User: The target is the DUF2732 family protein from Enterobacter.

Target sequence: MGGNGKRVAAMSDFQICEALGYAQAHHETKVYNTLSALLEQRQHAGTLRIAQGDCTAAALNVINEEKAKVKQ

Starting binder sequence: MSPEERELLAIAEAAERILRTPLPPKQLRFYYVKYDIQLVELLDKAKKNGASKRTIRKIKDEIEYFAEAFSRKLA

This is the structural model for those sequences.
Amino acid sequence: MGGNGKRVAAMSDFQICEALGYAQAHHETKVYNTLSALLEQRQHAGTLRIAQGDCTAAALNVINEEKAKVKQ
Amino acid sequence: MSPEERELLAIAEAAERILRTPLPPKQLRFYYVKYDIQLVELLDKAKKNGASKRTIRKIKDEIEYFAEAFSRKLA
């Protein structure tokens, strides 16, 4: 029952990073800023588990997938 | 109808439309985040503006409802 999905705060670090990619690709600035702040909060609290490079890669993967859908 | 209740209905209608749409998990997750942010901001605004306890309860109930609805579809 781990997926009783209460809140954005229950998302894994990786899922947040993917959602950042979506927010950037769709120009959802408010969503992007909120998710960035959540990752910063986790870093400050010492609970962030994803390495910065892995987060960037996850976000870029989503951005590239969204670009491929539009162009091709 | 209060401004907060009108906004609540608009957000809920948009979120229900997404729930009825077949979407890949990553995209569905993004929309959950988007609408959850909007509802939490509405809740904060309603509290700051002194909205009735009934209105605040309705917003809280929709937050919980959509958290569960999106979770089931993402499971």

All structures and outcomes here are model predictions, not experimental results.

What happens to affinity for the target when E41I is introduced into the binder?

Advisor: Predicted affinity rises. E41, on the binder's second helix, lies against target K30 and forms a salt bridge with it. Isoleucine gives up the charge pairing but still touches K30, presumably along the lysine's hydrocarbon stem. Binder I37 also gains target L35, and binder F30 trades target E28 for A19, while binder K26 and Q27 leave target Y22. A more hydrophobic fit may outweigh those losses. E41I enters the baseline.

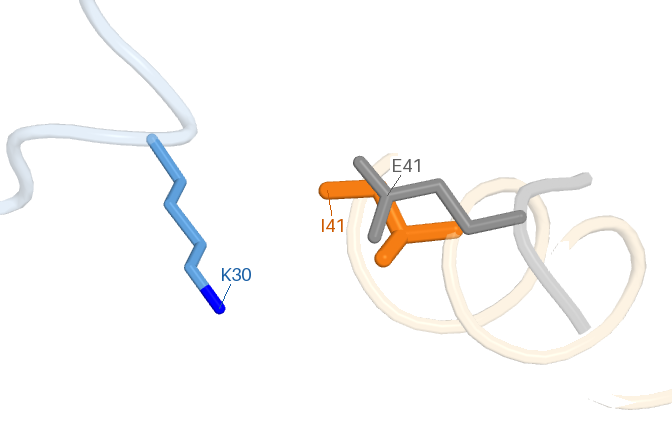
E41I beside target K30, with the old side chain in gray, the new one in orange and the target residue in blue. Throughout, dashed lines are the polar contacts of just the one model drawn; the text follows the consensus of the predictions, so the two can differ.

User: How does I37S affect the binding strength of this baseline?

Advisor: Predicted binding strength decreases sharply. Binder I37, on the second helix, nestles against target V8, V31, T34 and L35, a mostly nonpolar patch. With serine, no reliable bound arrangement emerges. A small polar side chain probably cannot cover that surface. The baseline keeps I37.

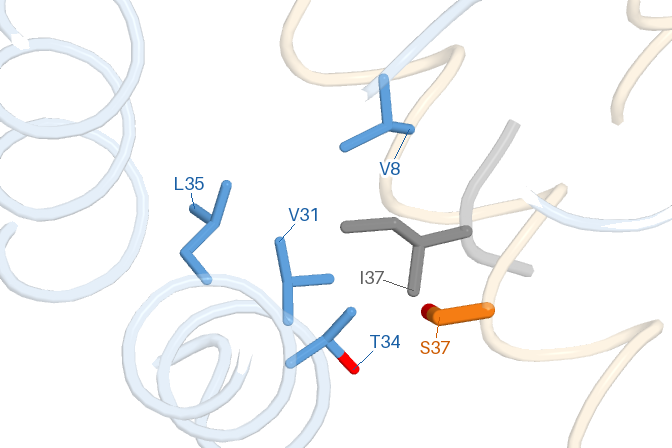
I37S with target V8, V31, T34 and L35.

User: Does K34F improve binding, or is it a liability?

Advisor: It's predicted to be a serious liability. Binder K34, also on the second helix, forms a salt bridge with target E28. The phenylalanine variant cannot be placed on the target with confidence, plausibly because a bulky, uncharged ring leaves that carboxylate without its partner. K34 stays.

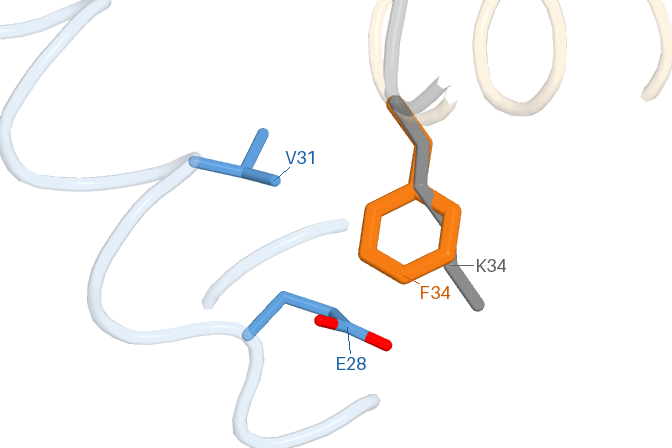
K34F laid onto the baseline's pose, with target E28 and V31.

User: What does S71D do to affinity?

Advisor: Modelled affinity holds steady. S71, on the binder's third helix, touches target G5, whereas aspartate forms a salt bridge with target R7. The binder shifts, so that its D36 hydrogen-bonds to the backbone of target G5 and its V40 meets target G3 and N4. However, binder E64 loses its own bridge to R7, so the edit may largely swap one partner for another. It is not carried forward.

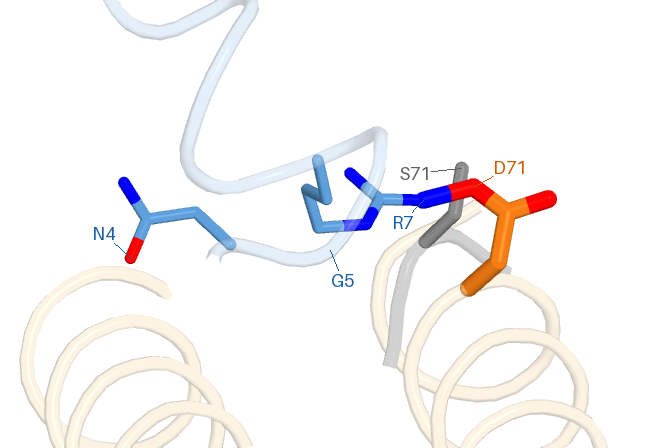
S71D with target N4, G5 and R7.

User: What is the impact of E68D on binding strength?

Advisor: Computed binding strength is essentially unaffected. Binder E68, on the third helix, only grazes target N4, while the shorter aspartate forms a salt bridge with target R7. That pairing brings no clear benefit, perhaps because the charges give up favorable interactions with water to make it. The baseline still carries only E41I.

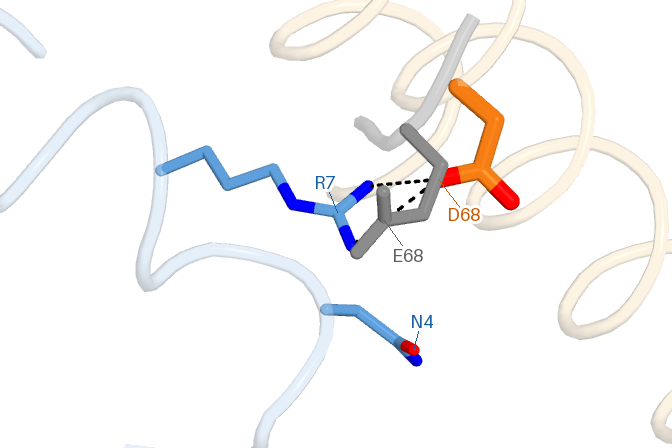
E68D with target N4 and R7.

User: Is K26Y an improvement or a liability?

Advisor: It's a major liability in the prediction. K26, near the start of the binder's second helix, forms salt bridges with target E18 and E65. Tyrosine instead rests against target E18, Y22 and V62 and hydrogen-bonds to E66. The binder moves and picks up some contacts elsewhere, but its F30, V33 and D36 lose target A19, M11 and V8, respectively. The long ring may be accommodated only at the expense of the rest of the helix. The baseline is unchanged.

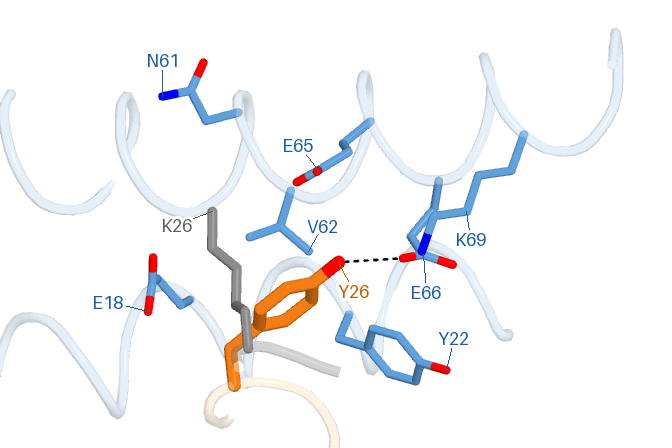
K26Y with target residues including E18, Y22, V62, E65 and E66.

User: What happens to affinity with R29I?

Advisor: Predicted affinity rises greatly. Binder R29, on the second helix, touches just target Q15, while isoleucine contacts M11 and A19 as well. The binder settles differently: its P25 meets target Q15, its Q27 regains target Y22, and its K26 reaches target V62. The gain comes even though K26 loses its salt bridges and binder F30 leaves target A19, which suggests that this patch suits a compact hydrophobic side chain. The baseline becomes E41I+R29I.

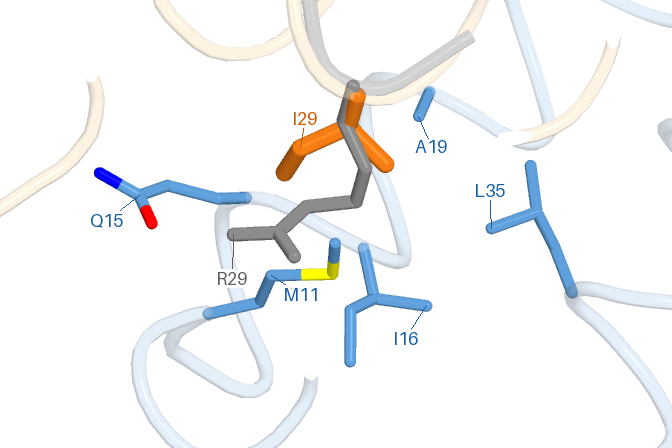
R29I with target M11, Q15, I16, A19 and L35, the old binder laid onto the new pose.

User: How does binding strength respond to K26E?

Advisor: It is predicted to decrease steeply. Binder K26 now lies against target E18 and V62, and the glutamate variant has no dependable bound structure. Repulsion is a likely reason, since the edit puts a negative charge beside target E18 and near E65. It is not kept.

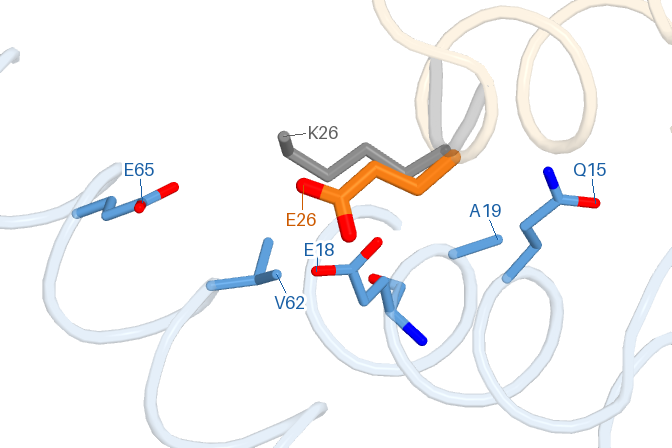
K26E laid onto the baseline's pose, with target Q15, E18, A19, V62 and E65.

User: Does K26L help binding or hurt it?

Advisor: It hurts predicted binding badly. Lysine's contacts with target E18 and V62 give way to a complex too uncertain to interpret. Leucine adds no negative charge, so repulsion cannot explain every loss at this position. A purely aliphatic, branched side chain may be a poor match for these partly acidic surroundings. The baseline stands.

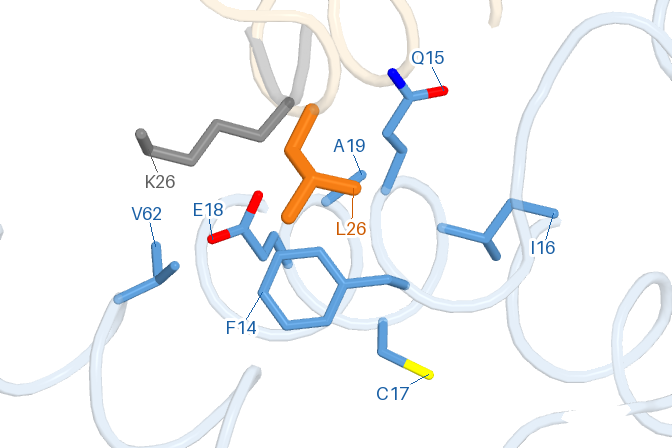
K26L laid onto the baseline's pose, with target residues including Q15, E18, A19 and V62.

User: What happens to affinity when I37V is introduced?

Advisor: Computed affinity falls. In this baseline, binder I37 presses against target K30 and V31. Valine, one carbon smaller, only brushes target K30 and T34, and binder K34 loses its packing against target E28. Since valine is still nonpolar and branched, the likely shortfall is reach. I37 stays.

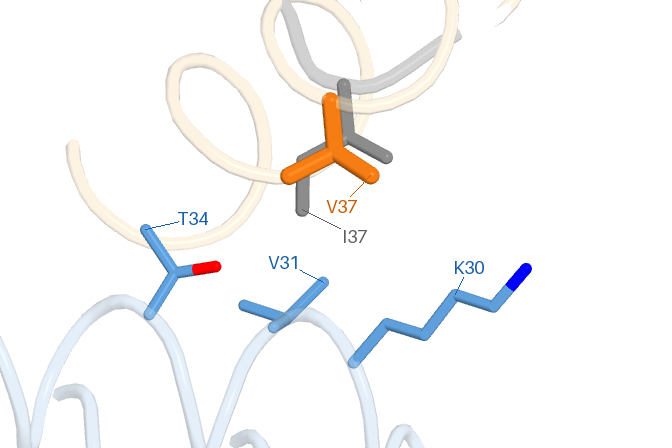
I37V with target K30, V31 and T34.

User: What is the effect of K26H on binding strength?

Advisor: Predicted binding strength increases. Histidine keeps lysine's contacts with target E18 and V62 and adds A19 and Y22. Its compact, polar ring may pack here while tolerating the nearby acids, where leucine lacks polarity and glutamate brings a like charge. Tyrosine may simply be too large, although that trial has R29 in the binder, so the comparison is imperfect. The baseline becomes E41I+R29I+K26H.

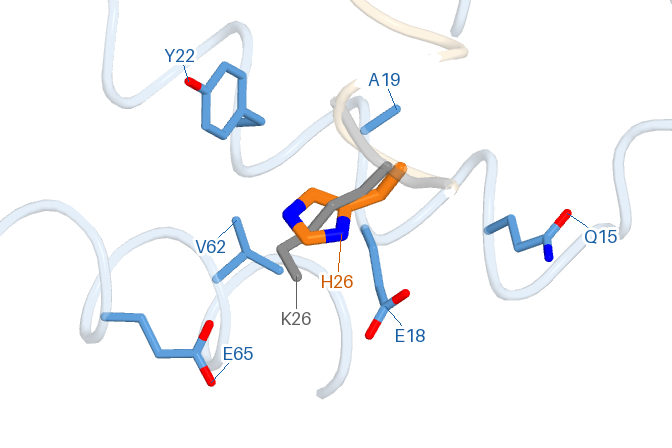
K26H with target Q15, E18, A19, Y22, V62 and E65.

User: Does Y32F improve binding, or is it a liability?

Advisor: Neither; it's predicted to be neutral. Binder Y32, on the second helix, leans on target M11. Phenylalanine keeps that contact and also touches target M1. The hydroxyl therefore seems dispensable, and the added contact with the end of the target chain appears to be worth little. The baseline retains Y32.

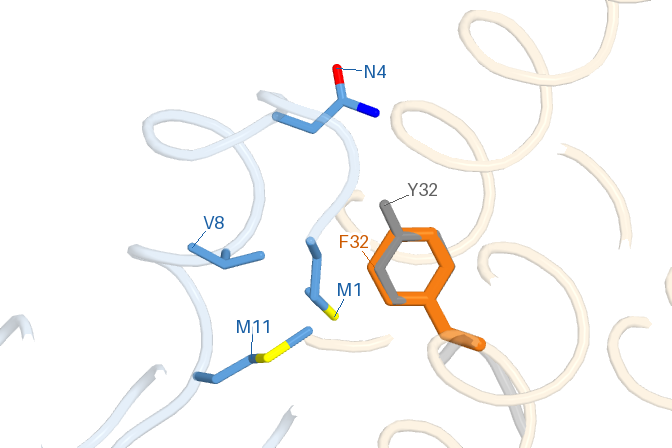
Y32F with target M1, N4, V8 and M11.

User: How does affinity change with I29T?

Advisor: Modelled affinity falls. Threonine keeps isoleucine's contacts with target M11 and A19 but loses Q15. Binder H26 also parts from target A19, and binder L74 from target M11. Threonine branches as isoleucine does but is smaller and more polar, so it probably fills the site less well. I29 stays.

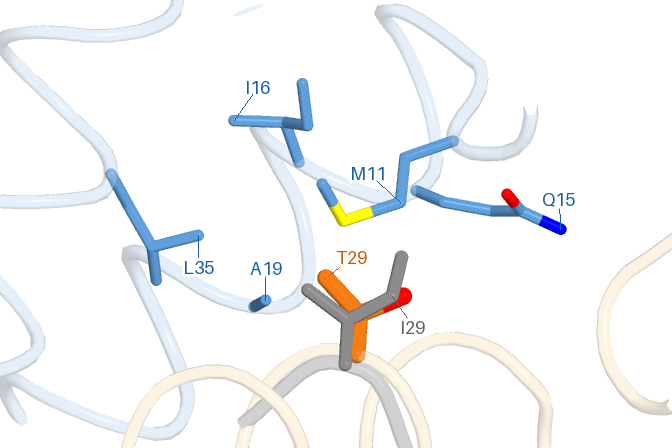
I29T with target M11, Q15, I16, A19 and L35.

User: What impact does I29M have on binding strength?

Advisor: Expected binding strength decreases. Methionine keeps target M11 and A19, loses Q15, and extends to V8, I16 and L35. Meanwhile, binder Y32 moves from target M11 to V8. The contacts alone don't explain the decline, though a flexible chain may cost more to hold in place than a stiffer, branched one. The baseline is unchanged.

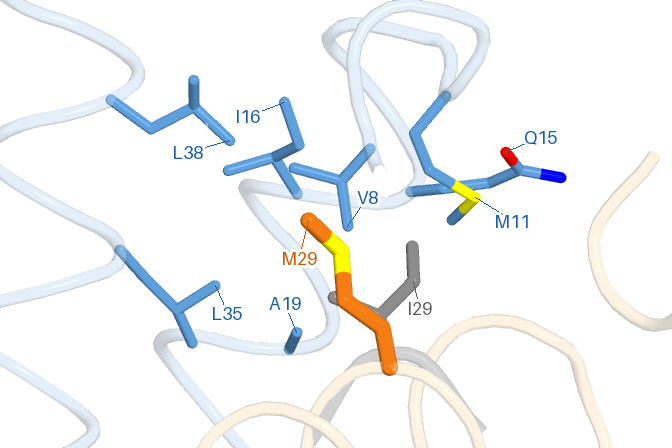
I29M with target V8, M11, Q15, I16, A19, L35 and L38.

User: Is I29E a benefit or a liability?

Advisor: It's predicted to be a severe liability. Where binder I29 fits against target M11, Q15 and A19, glutamate yields no trustworthy placement. Burying a charge against methionine and alanine is probably costly, in keeping with arginine also ranking far below isoleucine here. The edit is dropped.

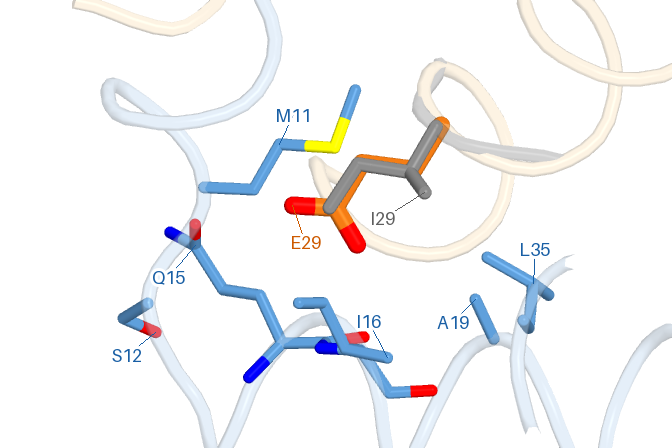
I29E laid onto the baseline's pose, with target residues including M11, Q15, I16 and A19.

User: What happens to affinity with I37R?

Advisor: Predicted affinity falls sharply. Binder I37 sits against target K30 and V31, and with arginine the way the proteins meet becomes uncertain. A long, positive side chain would plausibly crowd that valine and repel that lysine. Taken with the serine and valine trials, this points to a site that suits a nonpolar residue of about isoleucine's size. The baseline keeps I37.

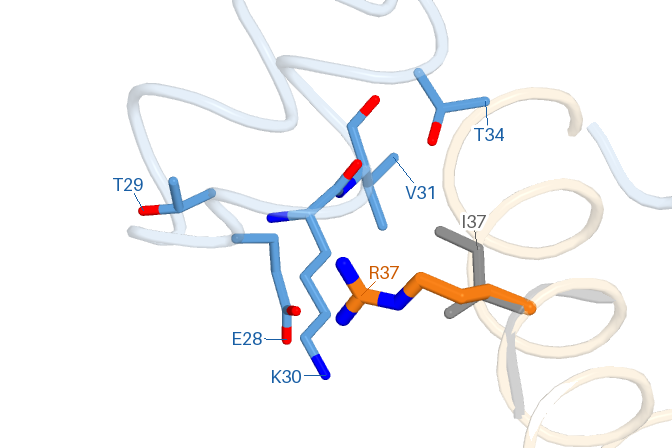
I37R laid onto the baseline's pose, with target E28, T29, K30, V31 and T34.

User: Which design ranks best overall?

Advisor: E41I+R29I+K26H ranks best, with predicted binding far better than the starting design's and a confidently modelled interface.

Final binder sequence: MSPEERELLAIAEAAERILRTPLPPHQLIFYYVKYDIQLVILLDKAKKNGASKRTIRKIKDEIEYFAEAFSRKLA

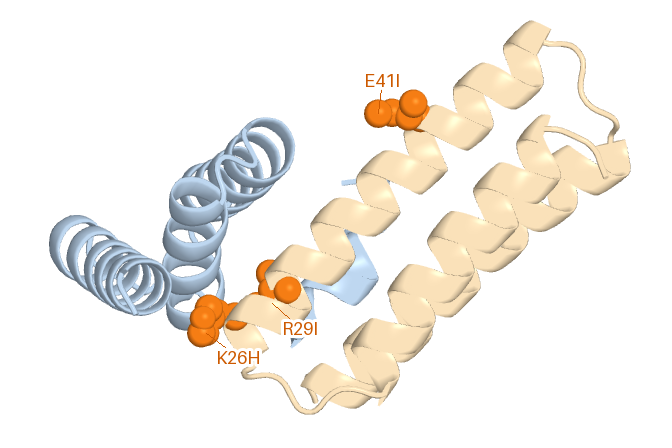
The whole final complex, with the target in pale blue, the binder in pale orange and the side chains changed by E41I+R29I+K26H as orange spheres.

User: What does this target want from a binder?

Advisor: The predictions favor an interface carried by the binder's second helix, with closely fitted hydrophobic side chains and a few well-placed polar ones. Isoleucine is preferred at binder position 29, against target M11, Q15 and A19, and at position 37, against target K30 and V31. It also outranks glutamate at position 41. Position 26 does best with histidine's small polar ring, among target E18, A19, Y22 and V62, and position 34 with a lysine paired to target E28.

Binder F30 lies against target Y22, A23, E28 and V31, and binder V33 against target V31, T34 and L35, though no trial tests either. Binder positions 32, 68 and 71 tolerate the edits tried, but their new contacts bring no clear predicted gain.

The predictions argue most strongly against charged residues at binder positions 29 and 37, serine at 37, phenylalanine at 34, and glutamate, leucine or tyrosine at 26. Even modest changes, such as valine at 37 or threonine or methionine at 29, lower predicted binding, so shape appears to matter along with hydrophobicity.